# Shaping a minibinder against a king cobra phospholipase

The target is acidic phospholipase A2 from the king cobra, Ophiophagus hannah, a venom enzyme that hydrolyses phospholipids. The binding site spans helices and loops, mixing hydrophobic side chains with polar and charged ones.

Target sequence: NLLQFNYMIQCTIPGSRPFLDYMDYGCYCGTGVAGHPVDELDRCCQTHDLCYSKAEEQPKCSSLLNSPLMKKYSYTCSGGTLTCNDDNDECGAFICNCDRAARICFAGAPYNKENKELDIATRCQ

Starting binder, 66 residues: QPPPGTPAGRRLRRPERLPELREAVASFLPELREDSKKNLSPGEVRVALKILAAWAKKQTKRILAA

Here is the predicted structure of the unmutated complex.
């Protein structure tokens, strides 16, 4: 779920505050859903958004309780290693792996502060 | 549209998804409240609530449009 994603990023990027750092960035990090990604981090977010859309298309995940923001999954983060645990159901495993891939992508991408709080109306066509 | 008493009619109605949406939000809010006590600043809680509200608005539009 949304809280687990936040902690997953914090585990990977110590000292980060992902709700503040990654949830209003570029065209795709947060609520944006249009235009060309403005940098590598924004492409990470676009890929994550698409991964969530695929999860919502799974027949076994059609309930809103199984939606990516709501579905509590099982994961461990220890020594810099993040594992989506084997006791996840199909929806939880899918969503956990979306989040796992995104935090790896975030950790490898440059953070361009000029793209934080980007004006979506003018810059995300 | 009153349900005709058939299972198919009830299961296919878009308005029944609104109680499901309310349930999803209601199950999530206690977790956020507990985390706000120990793990999140007030600013972080505000962002989390903003994301939840945006998601809920999007789901409402999908339910009503479908």
């Amino acid at each position: 779920n949304l809280l687990q994603f936040n902690y997953m990023i914090q585990c990977t990027i110590p000292g980060s505050r992902p709700f503040l750092d990654y949830m209003d960035y570029g065209c795709y990090c947060g609520t944006g859903v249009a235009g060309h990604p403005v940098d590598e981090l924004d492409r990470c977010c676009q890929t994550h958004d698409l991964c969530y859309s695929k999860a919502e298309e799974q027949p076994k995940c059609s309930s809103l309780l199984n939606s990516p923001l709501m579905k509590k999954y099982s994961y461990t983060c220890s020594g810099g290693t993040l594992t989506c645990n084997d006791d996840n159901d199909e929806c939880g495993a899918f969503i956990c792996n979306c989040d796992r891939a995104a935090r790896i992508c975030f950790a490898g991408a440059p953070y361009n502060k000029e793209n934080k709080e980007l004006d979506i109306a003018t810059r995300c066509q | 549209q009153p349900p005709p008493g058939t299972p198919a009619g009830r299961r296919l109605r878009r308005p029944e998804r609104l109680p499901e949406l309310r349930e999803a939000v209601a199950s999530f809010l206690p977790e956020l409240r507990e985390d706000s006590k120990k793990n999140l600043s007030p600013g972080e809680v505000r962002v989390a609530l903003k994301i939840l509200a945006a998601w809920a608005k999007k789901q409402t539009k999908r339910i009503l449009a479908a």

The binder's first helix runs from the target's S63, L64 and L65 past its M70, L3 and Y7. A short loop leads into the second helix, which crosses the target's F19 and M23 and returns toward its S67 and L69.

All structures and outcomes here are computed rather than measured, with each effect drawn from a comparison of predicted interfaces. Each variant is made from, and judged against, the best design so far, called the parent. Mutations always refer to the binder.

## Along the first helix

Could T6->S/E23->L cost the binder some of its grip on the target?

Prediction: No, the grip stays about as before. Binder position 6 makes no lasting contact in either form. Leucine at 23 rests against the target's L65, which the glutamate only grazes, but this hydrophobic pairing brings no evident benefit. The starting design remains the parent.

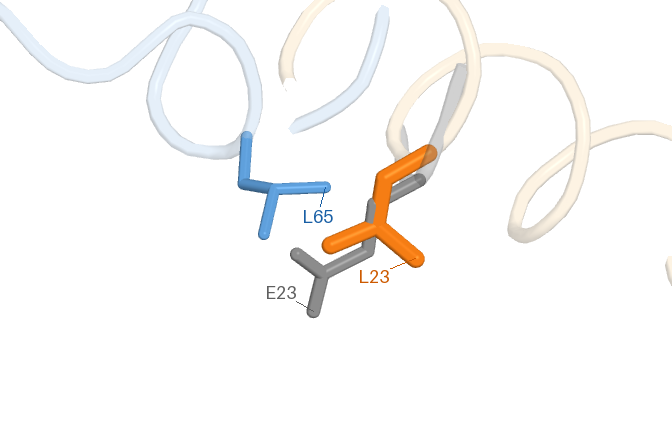
E23->L beside the target's L65, with the old side chain in gray, the new one in orange and the target in blue. Here and below, any dashes link polar atoms that lie close in one sampled model; the description keeps to bonds found in a majority of the models.

What effect does D35->A have on the binder's affinity?

Prediction: Affinity increases. The aspartate lies against the target's Y7 and hydrogen-bonds to it, whereas alanine contacts the target's L3. A carboxylate is costly to strip of water, and the hydrogen bond may not repay that cost beside a nonpolar surface. This variant becomes the parent.

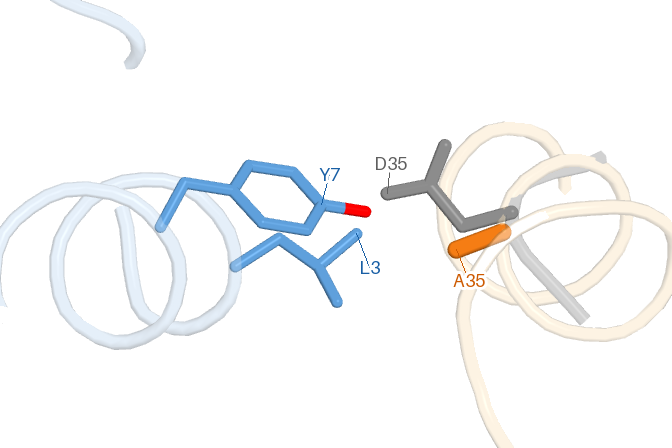
D35->A with the target's L3 and Y7.

Is F28->Y/A35->S expected to enhance or reduce affinity?

Prediction: It is expected to reduce it sharply. The binder's Y28 keeps phenylalanine's contacts with the target's N1, L3 and M70 but loses L2. Serine at 35 still touches the target's L3 and adds a hydrogen bond to its Y7. Both mutations put a hydroxyl near hydrophobic side chains, which may be unfavorable, though their effects cannot be separated.

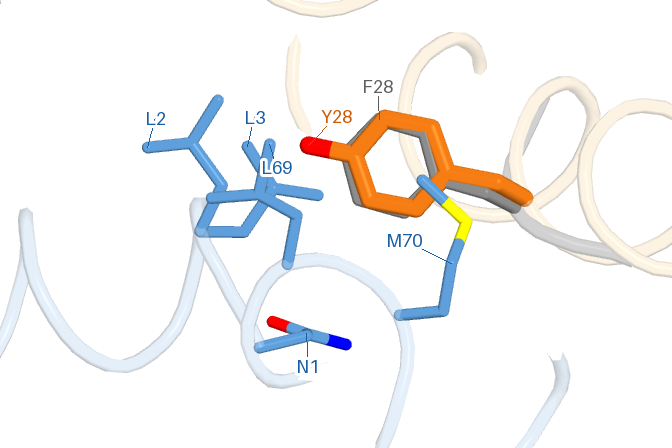
F28->Y among the target's N1, L2, L3, L69 and M70.

## Around the target's F19 and M70

Could E44->Y/I51->Y give the binder a tighter hold?

Prediction: No, a far looser hold. In the parent, E44 forms a salt bridge with the target's R17 and lies against its F19 and L20, while I51 sits among the target's L2, F19 and M23. The variant cannot be placed reliably on the target, so its contacts are unknown. The two bulky rings may simply not fit.

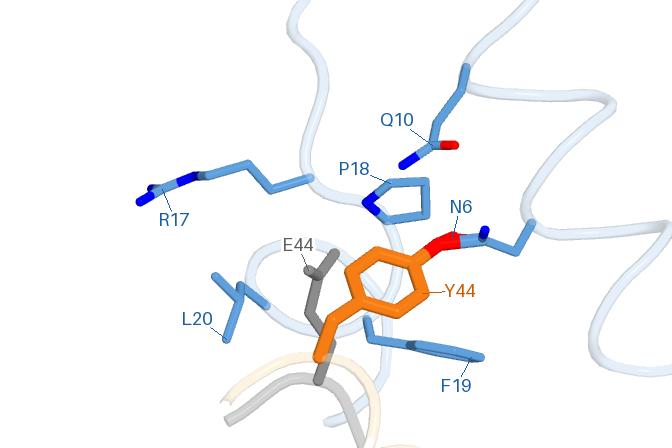
E44->Y near the target's R17, P18, F19 and L20.

Could E20->T/W55->H loosen the binder's grip?

Prediction: Yes, the grip loosens greatly. Threonine gives up the glutamate's hydrogen bonds to the target's S63 and L64 backbone. Histidine hydrogen-bonds to the target's S67 and L69 backbone but lacks tryptophan's contacts with its L64 and M70. The binder shifts, its Q59 gaining a hydrogen bond to the target's E56 while its first helix loses packing against the target's L64 and L65. The new polar contacts apparently fail to compensate.

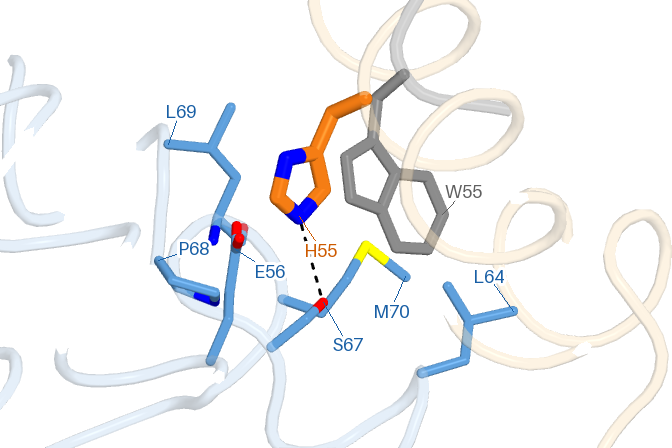
W55->H with the target's E56, L64, S67, P68, L69 and M70.

How does A24->W affect affinity for the target?

Prediction: Affinity decreases steeply. Alanine nestles among the target's L64, L65 and M70, but tryptophan touches only M70. The binder's E20 and F28 also lose packing against the target's S63 and L2 respectively, although the binder's L52 now reaches that L2. The large ring probably props the helix away from a spot that suits a methyl group.

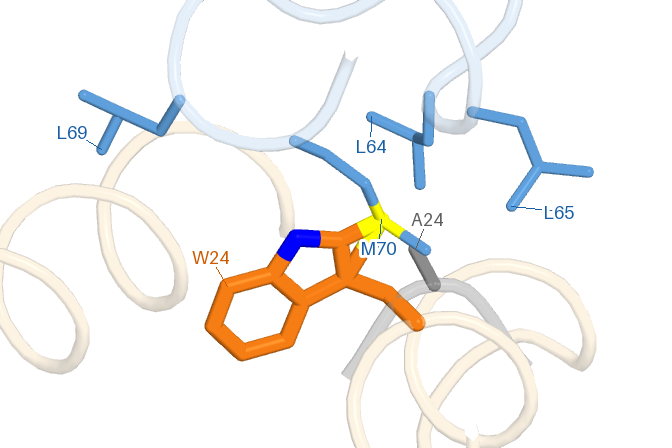
A24->W with the target's L64, L65, L69 and M70.

Should N39->V/V47->F be affinity-enhancing or affinity-reducing?

Prediction: It is expected to be reducing. Valine at 39 sits against the target's Y7, which asparagine only brushes. Phenylalanine at 47 keeps the target's F19 but trades its M23 for L20, and the binder's I51 loses touch with that F19. The ring may disturb neighboring packing, though either mutation could be responsible.

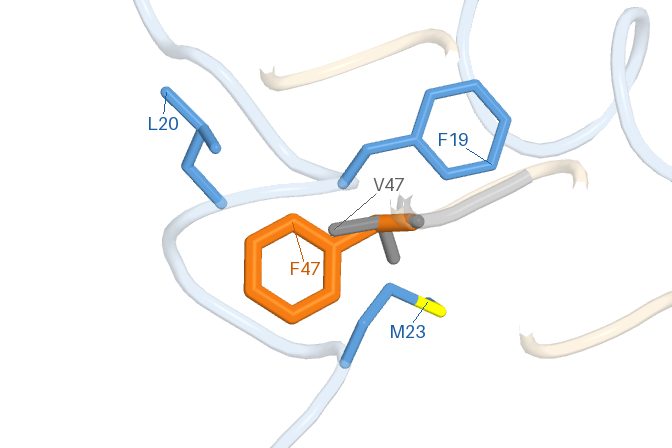
V47->F beside the target's F19, L20 and M23.

Could W55->H alone tighten the binder's hold?

Prediction: No, the hold is looser. Tryptophan spreads across the target's L64, S67, L69 and M70, while histidine contacts L69 and hydrogen-bonds to S67. Elsewhere, the binder's V25 gains the target's M70, and the binder's F28 loses the target's L2. With the mutation isolated, broad nonpolar coverage looks more valuable here than a smaller ring's hydrogen bond.

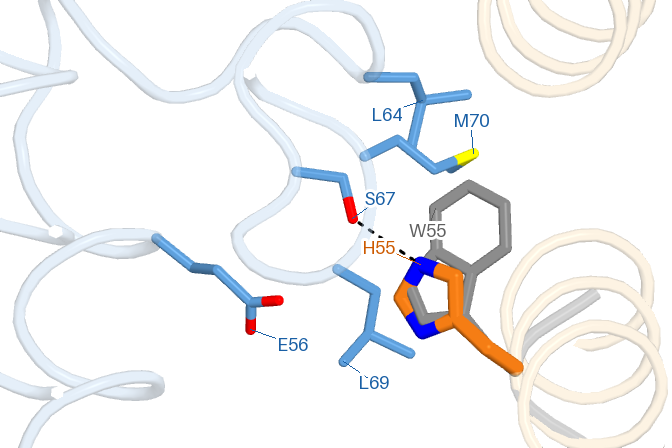
W55->H with the target's E56, L64, S67, L69 and M70.

## The connecting loop and the start of the second helix

Could S41->Y/V47->W cost the binder some grip?

Prediction: Yes, the grip loosens. Tyrosine leans on the target's R17, which serine hardly reaches. Tryptophan retains valine's contacts with the target's F19 and M23 and extends to its D24. These added contacts do not explain the decline, although both variants with an aromatic residue at 47 fare worse.

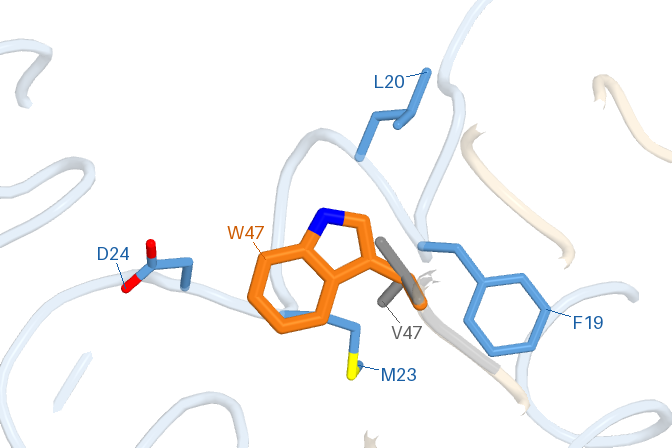
V47->W with the target's F19, L20, M23 and D24.

What does E44->A do to affinity?

Prediction: Affinity decreases. Alanine still touches the target's F19 but loses the salt bridge to its R17 and the contact with its L20. The binder's A24 and I51 also part from the target's L65 and F19 respectively. Glutamate seems to do double duty, pairing its charge with arginine while its carbon chain covers hydrophobic surface.

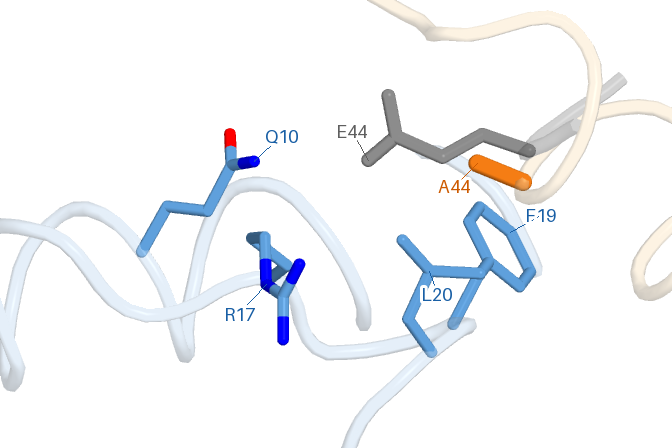
E44->A with the target's Q10, R17, F19 and L20.

Is L40->D likely to enhance affinity or reduce it?

Prediction: A large reduction is expected. Leucine in the binder's loop rests on the target's F19, whereas aspartate finds no stable partner. The binder's E44 gains hydrogen bonds to the target's N6 and F19 backbone, without rescuing the variant. A short, charged side chain is probably a poor substitute for leucine against an aromatic ring.

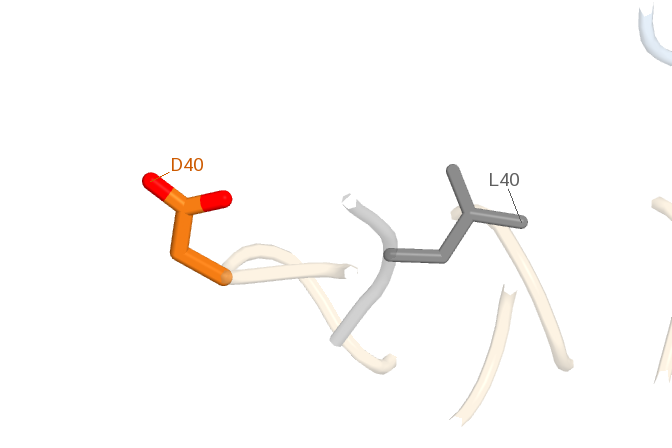
L40->D with the old binder laid onto the new pose and no target residue close enough to draw.

Could A48->T give the binder a firmer hold?

Prediction: No, a looser one. Alanine fits against the target's F19, while threonine only skims that residue and the target's L2. The binder's E44 also stops packing against the target's R17. A branched, polar side chain may interfere with the close approach that alanine allows.

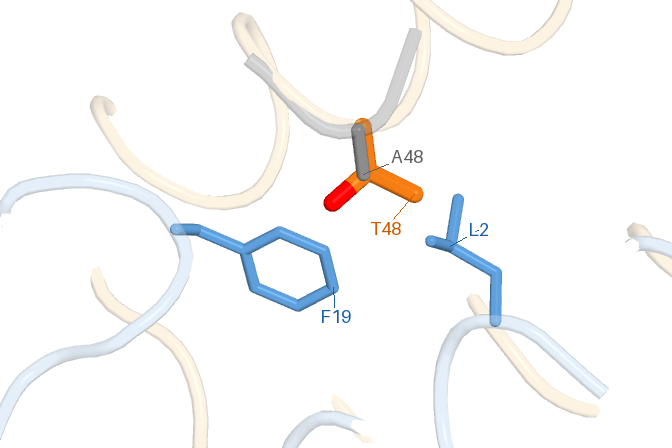
A48->T beside the target's L2 and F19.

## Across the two helices

Could A24->L/I51->H weaken the binder's grip?

Prediction: Yes, the grip weakens. Leucine keeps alanine's contacts with the target's L64, L65 and M70, but the binder's E20 loses its hydrogen bonds, again suggesting that bulk at 24 displaces the helix. Histidine at 51 keeps the target's L2 and M23 but exchanges its F19 for G30, bringing a polar ring into a hydrophobic patch. Either mutation could account for the loss.

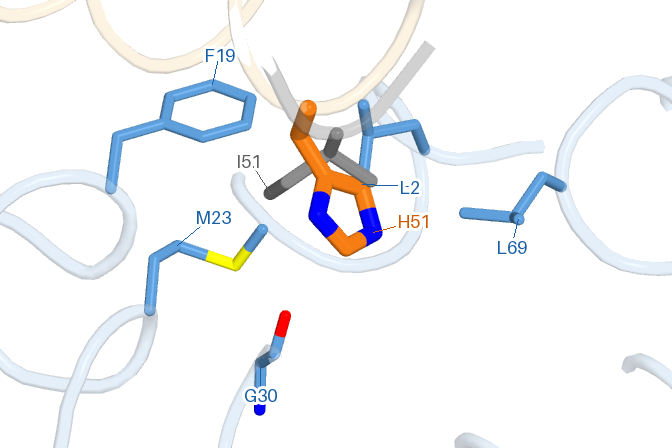
I51->H among the target's L2, F19, M23, G30 and L69.

How does affinity respond to E23->N?

Prediction: There is no discernible effect. In this parent the glutamate lies against the target's L65, while asparagine makes no lasting contact. The binder's E20 also loses its hydrogen bond and packing with the target's S63, so these interactions appear dispensable. The parent is retained.

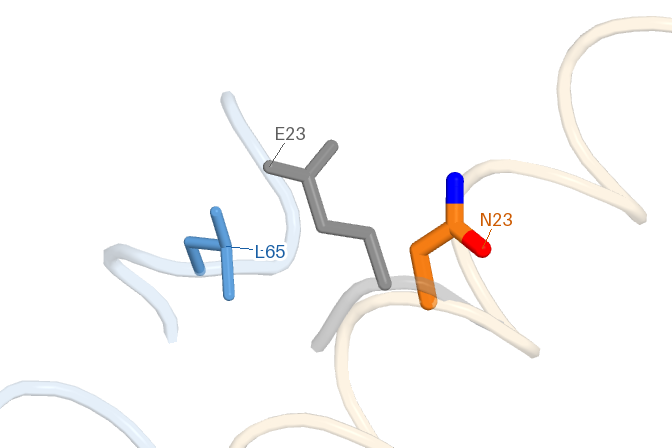
E23->N beside the target's L65.

Is P19->A/L32->F expected to be enhancing or reducing for affinity?

Prediction: It is expected to be enhancing. Phenylalanine at 32 meets the target's L3, as leucine does, and may cover it more fully. Binder position 19 has no steady contact either way, but replacing proline might favor the helix. Contact with the target's L2 passes from the binder's F28 to its L52. Neither mutation can be credited alone, and both carry forward in the new parent.

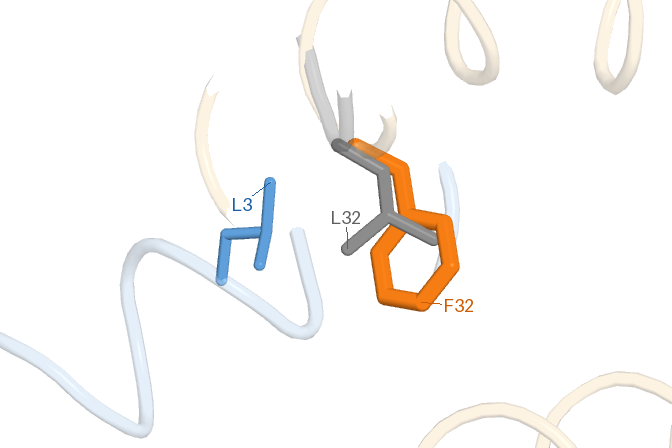
L32->F beside the target's L3.

Could R13->Y/A35->D give the binder a tighter hold?

Prediction: No, a looser hold. Binder position 13 stays clear of the target. Aspartate at 35 keeps the target's L3 and regains packing and a hydrogen bond with its Y7, but the binder's N39 loses its own bond to that tyrosine. The binder's A24 and V47 also lose the target's M70 and M23 respectively. This fits the earlier preference for alanine at 35, though R13->Y may contribute.

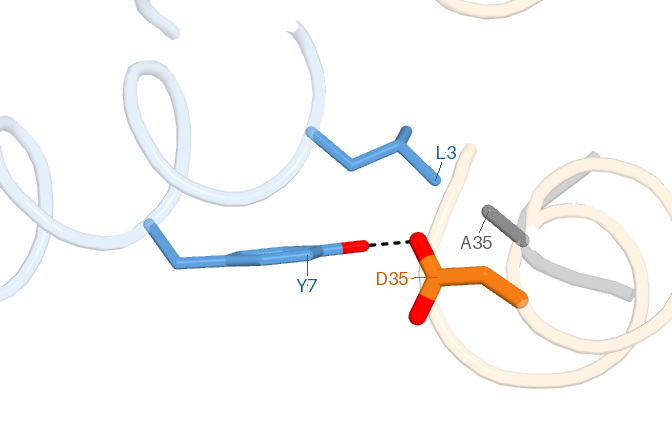
A35->D with the target's L3 and Y7.

## Beyond the contact surface

Could P30->A cost the binder some of its grip?

Prediction: Yes, the grip loosens. Neither residue makes a steady contact with the target. Even so, the binder's N39 loses its hydrogen bond to the target's Y7, and the binder's F28 replaces its L52 against the target's L2. Proline may shape the first helix in a useful way, an indirect effect that the contacts cannot establish.

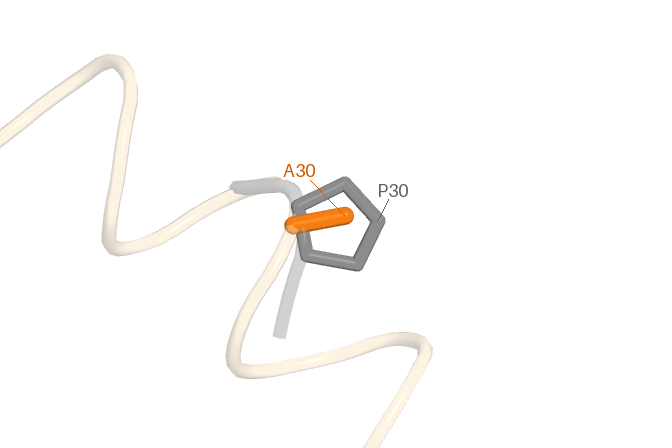
P30->A, with no target residue close enough to draw.

What is the effect of the binder mutation L64->R on affinity?

Prediction: No effect is discernible. Neither leucine nor arginine engages the target from this position near the binder's end. The salt bridge between the binder's E44 and the target's R17 disappears, hinting that the cost of E44->A involves packing and not just charge. The parent is kept.

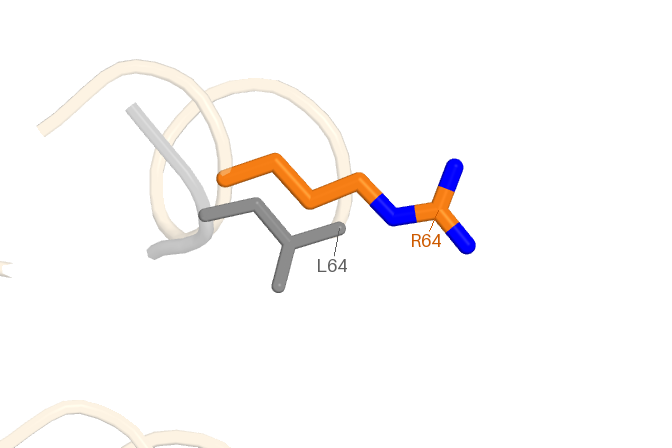
The binder's L64->R, with no target residue near enough to show.

## What this target wants from a binder

The best design carries P19->A/L32->F/D35->A. It is predicted to bind far better than the starting design, and its interface is modelled with confidence.

Final binder: QPPPGTPAGRRLRRPERLAELREAVASFLPEFREASKKNLSPGEVRVALKILAAWAKKQTKRILAA

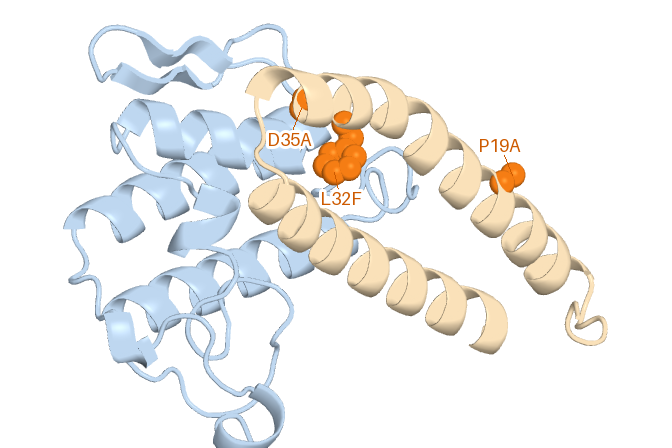
The whole final complex, with the target in pale blue, the binder in pale orange and the side chains that differ from the start as orange spheres.

The predictions favor a closely fitted, largely hydrophobic face. On the first helix, that means a small alanine at 24 against the target's L65 and M70, and nonpolar residues at 28, 32 and 35 around the target's L3. Alanine at 35 is supported on its own, while the evidence for phenylalanine at 28 and 32 comes from paired mutations.

Around the target's F19 and M23, the predictions favor the binder's hydrophobic L40, long, acidic E44 and small A48, and less certainly its aliphatic V47 and I51. At binder position 55 they favor a broad tryptophan across the target's S67, L69 and M70. The binder's P30 is worth keeping despite its lack of contact, while its positions 23 and 64 tolerate the substitutions tried.

The predictions argue against extra bulk at binder positions 24, 47 and 48, against aspartate at 35 or 40, and against giving up hydrophobic packing for a hydrogen bond.